The site on this target, a DUF503 domain-containing protein from an Acidobacteriota bacterium, posed a mixed chemical problem. A strand offered backbone groups for pairing, while the helix beside it set hydrophobic side chains among acidic, basic and neutral polar ones. A binder had to cover the greasy parts without leaving the polar groups short of partners. All structures and outcomes here came from computation, and no binding was measured.

Target sequence: MSSMIIGVCMLEFHLPACRSLKGKRKFLSSFRTRLSNKFNVAVSEVDHHDRWQRTTIGLVSLASGREPIDRMFQKILGEAERQSDAQLISVSVEFL

Starting nanobody: QVQLVESGGGLVQAGDSLRLACAASGITSGINTMGWFRQAPGKEREYIARIRTSDGDTYYADSVKGRYTISRDNAKNTAYLQMNSLKPEDTANYYCAALVLDPLPGGYTMHLYWGQGTQVTVSS

Here is the predicted structure of the unmutated complex.
């Protein structure tokens, strides 16, 4: 029997060099575009909208199994850890 | 509680090598990634290397690529940073960091922990 699995990933970043909300939105737009071009994932900022130096980015994807979604999230974590202007400080992953 | 302790720092001459170690304790579930940052006086902290525990995937900043090698002993929860061909501009406080994984019934969380740092000074 096939099933629908929804994966939710929350990435929390600190942006120590960011000095404006405009600068943060540029980072968010760039990161979202890169992820959307590479992965089957919906991406949005979900917390800290008014903070220059902090953001929480939510990711959502669905598949018939947990493992393909988690493999994709692991690749996205690798992308997140390579951001020179943003430091990944926490992650949460849940499968529904 | 999670603790990261760095060792191996010191004063060396330009061109020398040095090996840093970072031992993690208080790990109840696992470590996803271990890495190194450095901070020179008056500068922002620089992310310089990391290694993923599951597959050994590595990342290096351009400033150290080719000169530094990160490795890990999974049995000891210890990461190593081999630093070769050291330059005076490598002078900094070197911090270990670990993304510690905590499983949950329906997923997991990860949180970044930091060590207190070890000083590396490279004289000309």
């Amino acid at each position: 029997m096939s099933s629908m699995i929804i994966g939710v990933c929350m990435l929390e970043f600190h942006l120590p060099a960011c000095r404006s909300l405009k600068g943060k939105r540029k980072f968010l737009s760039s990161f979202r575009t890169r992820l959307s071009n590479k992965f089957n994932v919906a991406v949005s900022e979900v917390d800290h909208h008014d903070r220059w130096q902090r953001t929480t980015i939510g990711l959502v994807s669905l598949a018939s199994g947990r493992e393909p979604i988690d493999r994709m999230f692991q690749k996205i974590l690798g992308e997140a850890e390579r951001q020179s202007d943003a430091q990944l400080i926490s992650v949460s992953v849940e499968f529904l | 509680q999670v603790q990261l302790v760095e060792s191996g720092g010191g004063l060396v001459q330009a061109g020398d090598s040095l090996r840093l170690a970072c031992a993690a304790s208080g790990i109840t579930s696992g470590i996803n990634t271990m890495g190194w940052f450095r901070q020179a006086p008056g500068k922002e902290r620089e992310y310089i290397a990391r290694i993923r525990t599951s597959d050994g995937d590595t990342y290096y900043a351009d400033s150290v690529k080719g000169r530094y090698t990160i490795s890990r002993d999974n049995a000891k929860n210890t990461a190593y940073l081999q630093m070769n061909s050291l330059k005076p501009e490598d002078t900094a406080n070197y911090y270990c960091a670990a993304l510690v994984l905590d499983p949950l019934p329906g997923g997991y969380t990860m949180h970044l922990y930091w060590g207190q740092g070890t000083q590396v000074t490279v004289s000309s």

Residues are numbered sequentially along each chain, without an antibody numbering scheme. In the starting model, the binder's CDR3 ran along the target strand, with G106, Y108, M110 and L112 making backbone hydrogen bonds to target F95, V93, V91 and I89, respectively. On the helix, target E81 took a hydrogen bond from binder T33 and a salt bridge from binder R50. Target R82 paired with binder D57 and lay against binder Y59, though it was also near the like charge of R50. Each mutant was built on the best design so far, called the template, and compared with it.

M110A+H111F, in CDR3, scored below the template. Alanine kept the backbone bond to target V91 but lost methionine's packing against L77 and V91, while phenylalanine rested on target S90 as histidine had. New contacts from binder N32 to target Q74 and from binder Y47 to target R82 did not compensate. The lost hydrophobic cover was the likelier cause, although neither substitution was tested alone.

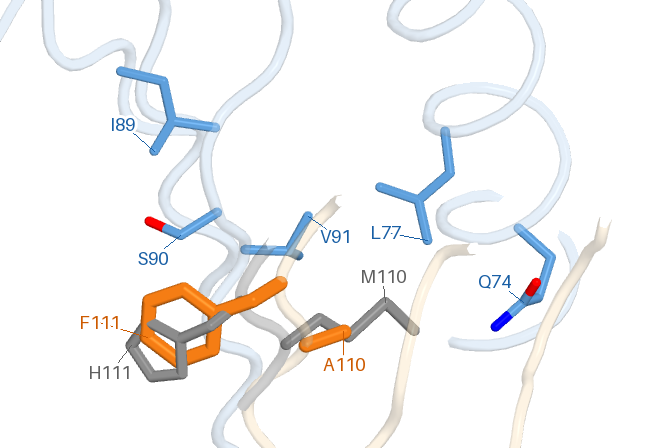
M110A+H111F near target Q74, L77, I89, S90 and V91, with old side chains in gray, new ones in orange and target residues in blue. The close-ups each come from a single predicted structure, whose polar contacts are dashed; some don't hold up in repeat predictions, and the text doesn't count them.

Y108G+L112P was predicted to be strongly deleterious, and no reliable pose emerged. In the template, Y108 hydrogen-bonded to target D70 and Q74 and packed against D70 and V93, while L112 lay on target I89. Glycine removed the tyrosine side chain, and proline lacks the amide hydrogen used in strand pairing, so either could have loosened CDR3.

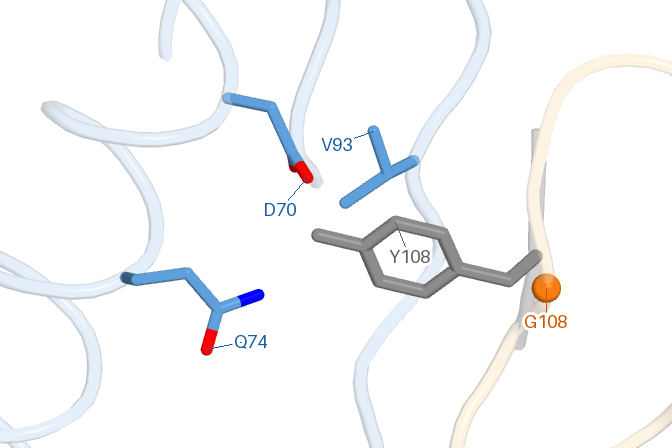
Y108G with target D70, Q74 and V93, the mutant overlaid on the template's pose.

D57Q+Y108N was expected to be a much weaker binder, and the model could not place it with confidence. Glutamine in CDR2 removed the charge that had paired with target R82. Asparagine at 108 remained polar, but was probably too short to reach target D70 and Q74 while covering V93.

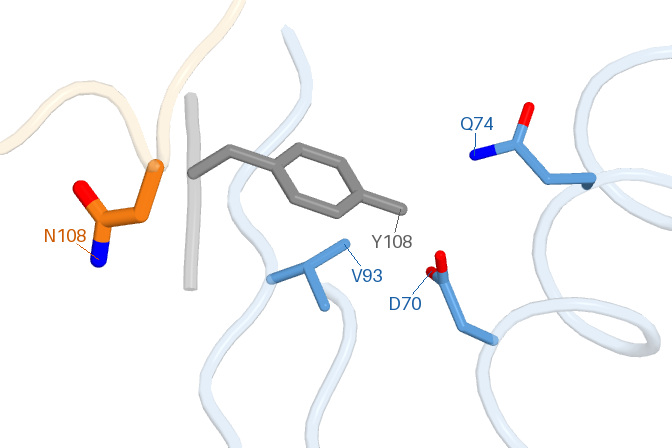
Y108N superimposed on the template's pose, beside target D70, Q74 and V93.

G107S+Y108F scored far below the template, with an uncertain pose. Phenylalanine retained the ring but lacked the hydroxyl for hydrogen bonding to target D70 and Q74. Serine added a side chain where glycine had only brushed target V93, E94 and F95. With both changed together, the loss could not be assigned to the hydroxyl.

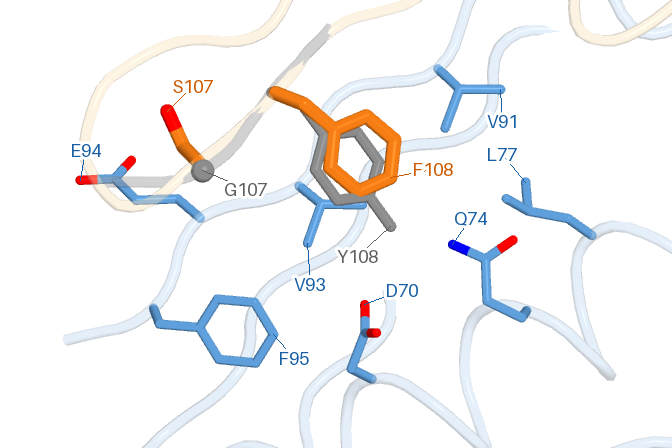
G107S+Y108F among target D70, Q74, L77, V91, V93, E94 and F95.

L99I alone was predicted to be highly deleterious and left no dependable pose. This leucine near the start of CDR3 only grazed target E81 and L88, so its contacts did not explain the result. Isoleucine branches closer to the backbone and may have disturbed the base of the loop.

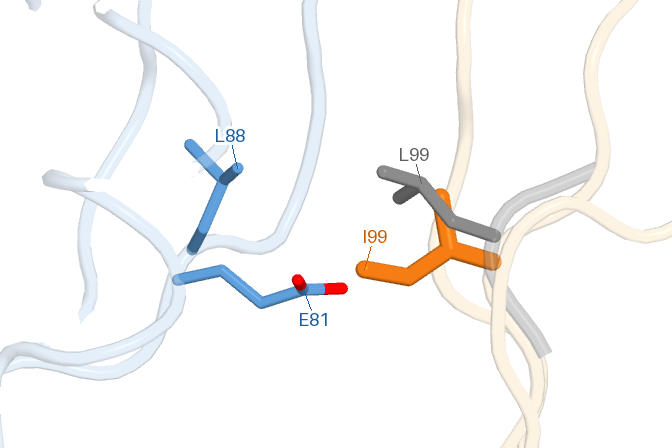
L99I beside target E81 and L88.

Y59F+Y108I also scored far below the template and could not be positioned reliably. Phenylalanine in CDR2 preserved the ring that had lain against target R82. Isoleucine at 108 was the more drastic change, offering neither an aromatic face nor a polar tip for target D70 and Q74, and was the more plausible culprit.

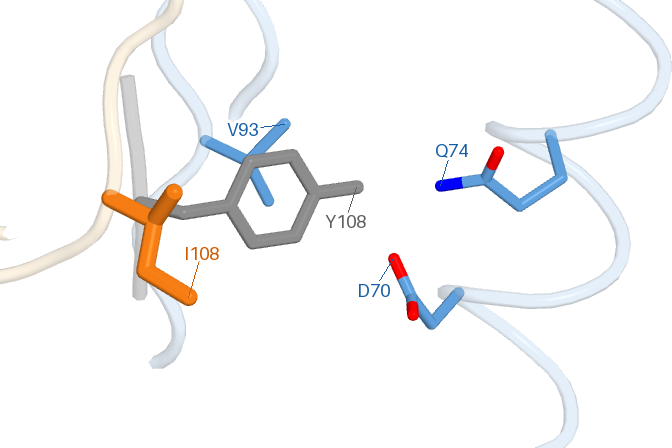
Y108I laid onto the template's pose, with target D70, Q74 and V93.

With G107V, the nanobody was expected to be a far weaker binder, and its placement was unresolved. The glycine barely met the target, but it sat between G106 and Y108, both paired with the target strand. A branched side chain may have crowded that strand or prevented a backbone shape that glycine adopts easily.

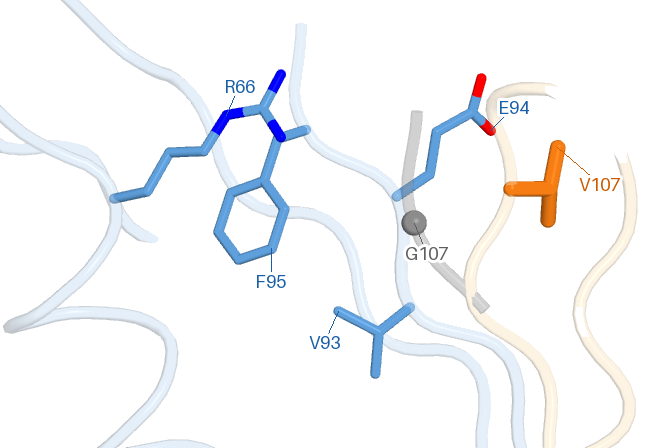
G107V near target R66, V93, E94 and F95.

Y108K was predicted to be severely deleterious, again without a trustworthy pose. Lysine could in principle have formed a salt bridge with target D70, but its flexible chain was apparently no replacement for a ring that covered V93 and held a hydroxyl toward the helix. This single substitution showed that the model depended on Y108 itself.

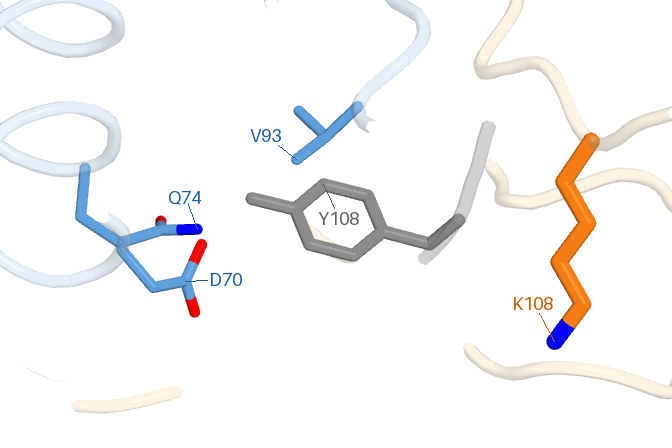
Y108K overlaid on the template's pose, next to target D70, Q74 and V93.

R52I+Y108D scored far below the template and adopted a different pose. In CDR2, isoleucine packed against target Q74, where arginine had only skimmed Q74 and G78. Aspartate at 108 gave up the tyrosine's contacts, formed a salt bridge with target R66 and moved its backbone pairing from target V93 to F95. Repulsion from target D70 may have encouraged the shift, and the new salt bridge did not rescue the mutant.

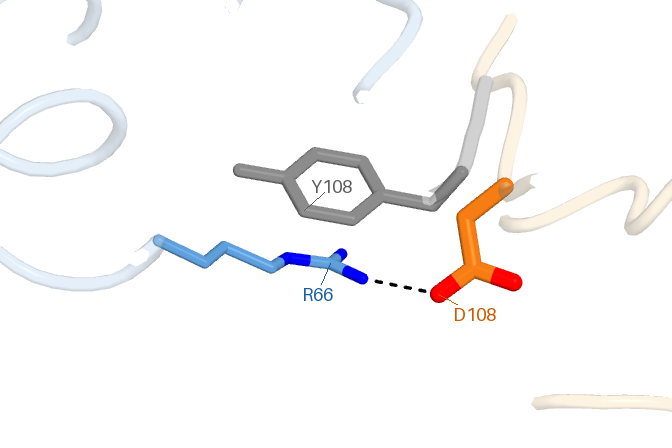
Y108D and target R66, with the template laid onto the mutant's pose.

G30S+N32Y, in CDR1, scored above the template and replaced it. Asparagine at 32 had scarcely reached target Q74, whereas tyrosine hydrogen-bonded to it and packed against both Q74 and L77. A large ring with a polar tip suited this partly hydrophobic stretch of helix. Position 30 had no stable target contact before or after, so N32Y was the likely source of the gain, though it was not isolated.

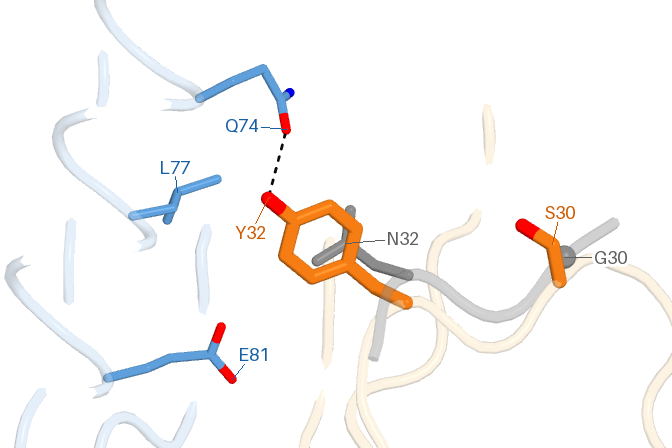
G30S+N32Y with target Q74, L77 and E81.

T53I was predicted to be roughly neutral and was not kept. Neither threonine nor isoleucine at this CDR2 position made lasting contact with the target, so the added hydrophobicity apparently had nothing to act on.

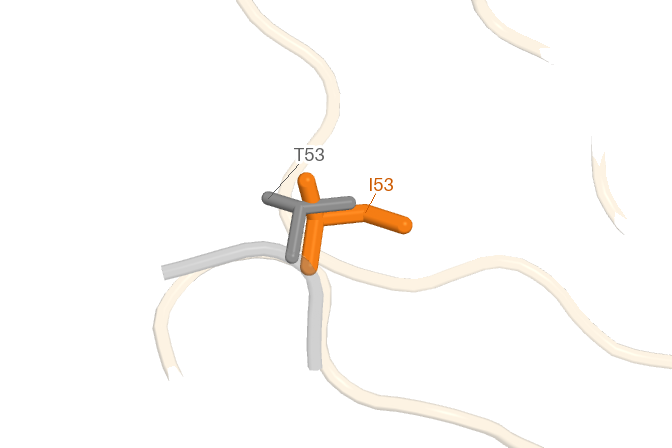
T53I, with no target residue close enough to be drawn.

D57Y+H111V was expected to bind much more weakly than the template. Tyrosine at 57 packed against target R82 but gave up the salt bridge, and binder T33 lost its packing on target E81. Histidine at 111 had by then only a glancing contact with target I89 and S90, and valine merely brushed I89. The lost charge pair was the clearest explanation, although valine may have contributed.

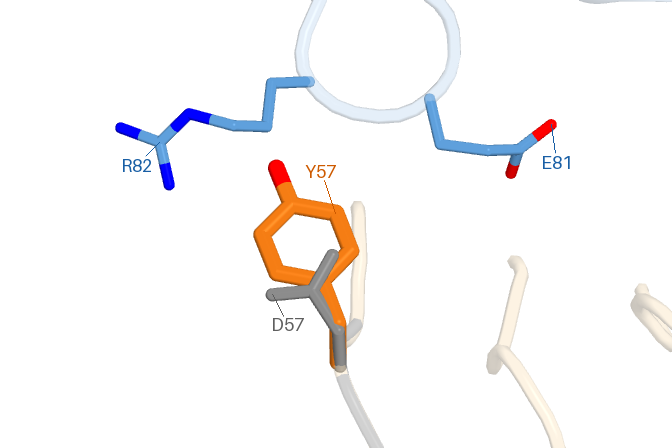
D57Y by target E81 and R82, with the template superimposed on the mutant's pose.

G107Y+Y108V scored far below the template, and the model settled on no credible pose. The pair in effect moved the tyrosine back by one residue. Because neighboring side chains in a strand point opposite ways, a ring at 107 was unlikely to recover the contacts with target D70 and Q74. It also displaced the glycine, whose replacement had already proved costly.

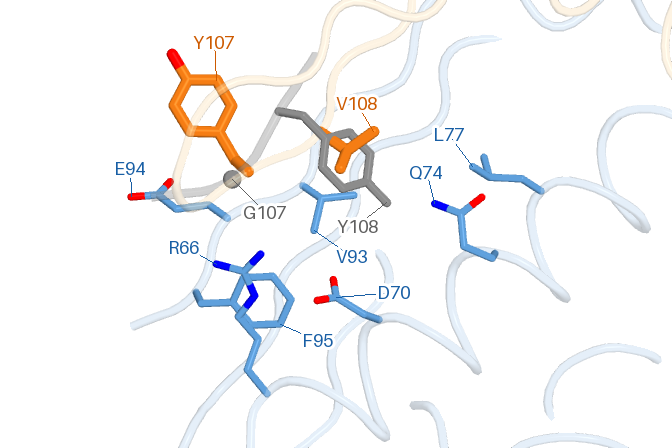
G107Y+Y108V among target R66, D70, Q74, L77, V93, E94 and F95.

L99I, now on the template carrying G30S+N32Y, was again predicted to be strongly deleterious. Leucine had lightly touched target E81, L88 and I89, and isoleucine grazed only L88. The larger losses lay in CDR1, where Y32 no longer packed on target Q74 and L77, and T33 lost its hydrogen bond to target E81. This suggested that L99 helped hold neighboring residues in position.

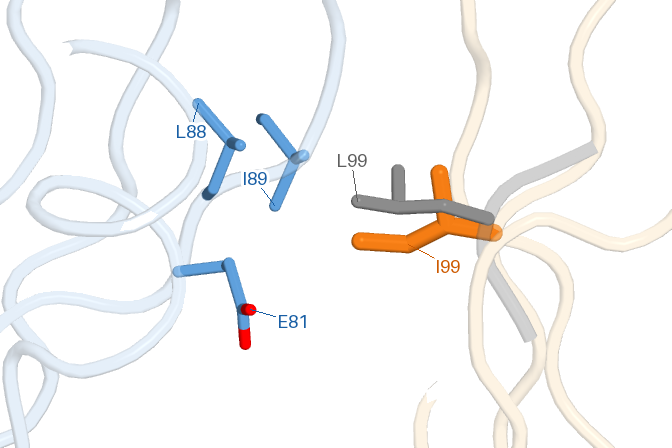
L99I near target E81, L88 and I89.

L101R+P105A, in CDR3, was predicted to be beneficial and became the template. Position 101 made no persistent target contact with either side chain, and alanine at 105 lost proline's faint contact with target R66. The contacts therefore did not account for the gain. A change in the loop's preferred shape was possible, but neither substitution could be credited separately.

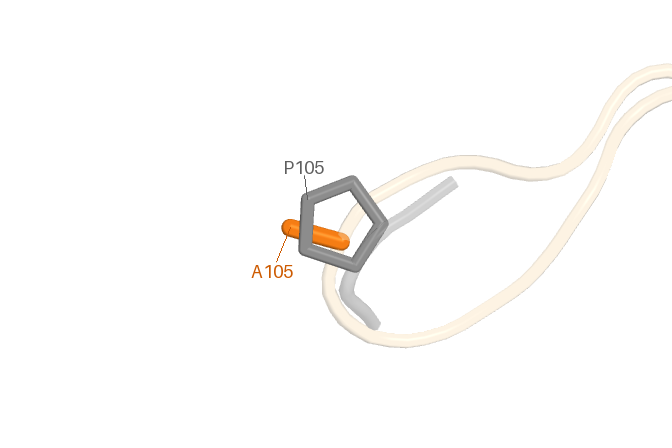
P105A, with no target residue near enough to be shown.

T33S was expected to be a stronger binder and was carried forward. Serine in CDR1 kept the hydrogen bond to target E81 while giving up threonine's packing against it. Binder Y32 and framework residue Y47 both gained packing on E81. Removing the methyl group seemed to let the two rings close around the glutamate without sacrificing its hydroxyl partner.

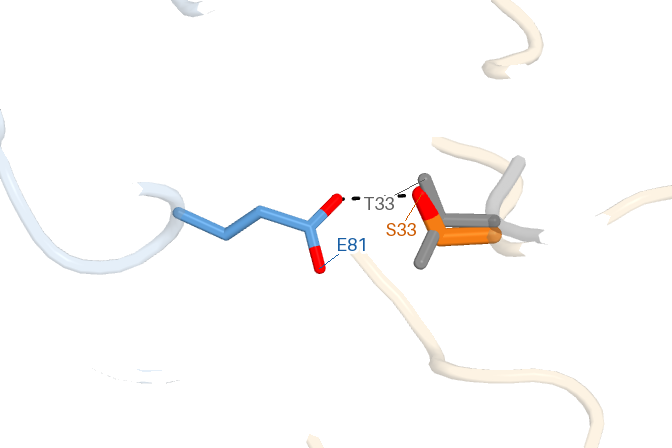
T33S beside target E81.

D57E+Y59H, in CDR2, scored below the template. Glutamate maintained the salt bridge with target R82, and histidine still lay against R82, but the smaller ring lost tyrosine's contact with target S84. Binder Y47 also lost its packing on target E81 and its hydrogen bond to that residue's backbone. Preserving the charge pair was not enough, perhaps because the altered side-chain sizes shifted the local fit.

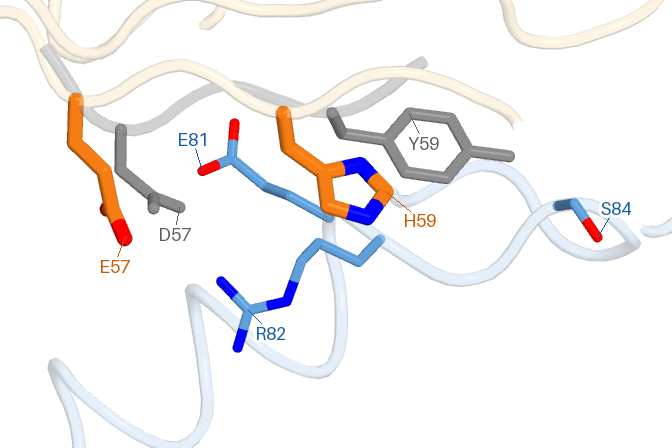
D57E+Y59H with target E81, R82 and S84.

Y32F+Y59W was predicted to be deleterious. Phenylalanine packed on target L77 and E81 just as Y32 did in this template, and tryptophan kept the contacts of Y59 with target R82 and S84. The only contact lost was the packing of binder Y47 on target E81. Either the missing hydroxyl or the bulkier ring might have been responsible, and the contacts did not distinguish them.

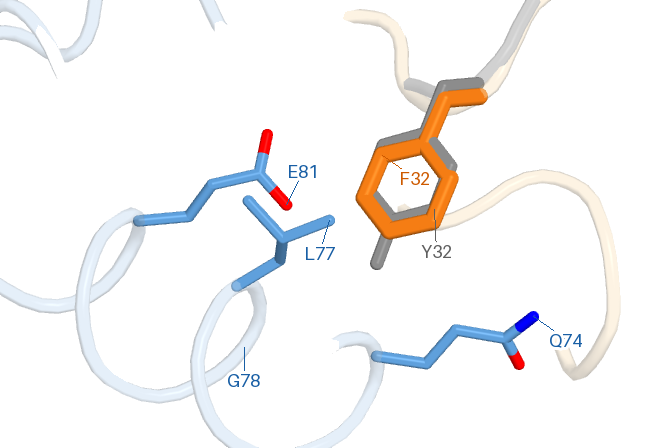
Y32F near target Q74, L77, G78 and E81.

The best design overall was the template carrying G30S+N32Y+T33S+L101R+P105A. It scored far above the starting nanobody, and its predicted interface was confident.

Final nanobody: QVQLVESGGGLVQAGDSLRLACAASGITSSIYSMGWFRQAPGKEREYIARIRTSDGDTYYADSVKGRYTISRDNAKNTAYLQMNSLKPEDTANYYCAALVRDPLAGGYTMHLYWGQGTQVTVSS

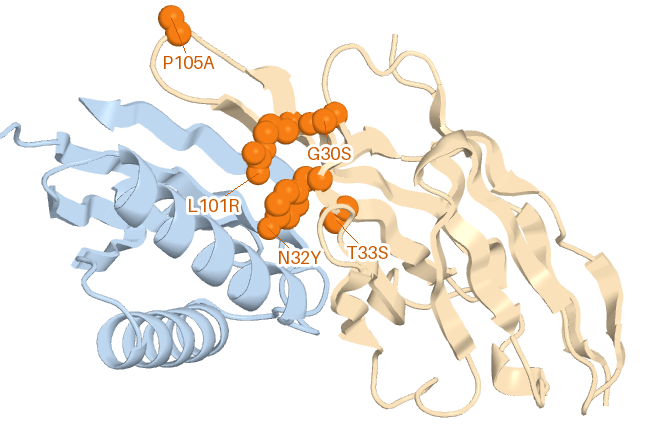
The whole final complex, with the target in pale blue, the binder in pale orange and side chains that differ from the start as orange spheres.

For this target, the predictions favored a CDR3 paired with the target strand through the backbones of G106, Y108, M110 and L112. They called most clearly for tyrosine at 108, bridging target D70, Q74 and V93, with glycine at 107 and leucine at 99 in apparent supporting roles. Long hydrophobic side chains at 110 and 112, covering target L77, V91 and I89, were also preferred, on evidence from paired substitutions only.

Along the helix, the favored binder had tyrosine at 32 over target L77 and E81, and a small hydroxyl side chain at 33 that joined binder Y47 and R50 around E81. Aspartate at 57 and tyrosine at 59 were the preferred partners for target R82. The framework completed the modelled interface, with F37 on target Q87 and E44 against target P16 and salt-bridged to R19, though these positions were never varied. The predictions argued against replacing Y108, adding bulk at 107, putting isoleucine at 99, shortening M110 or removing the charge at 57. Even conservative changes near target E81 and R82 could lower the score while leaving most contacts intact.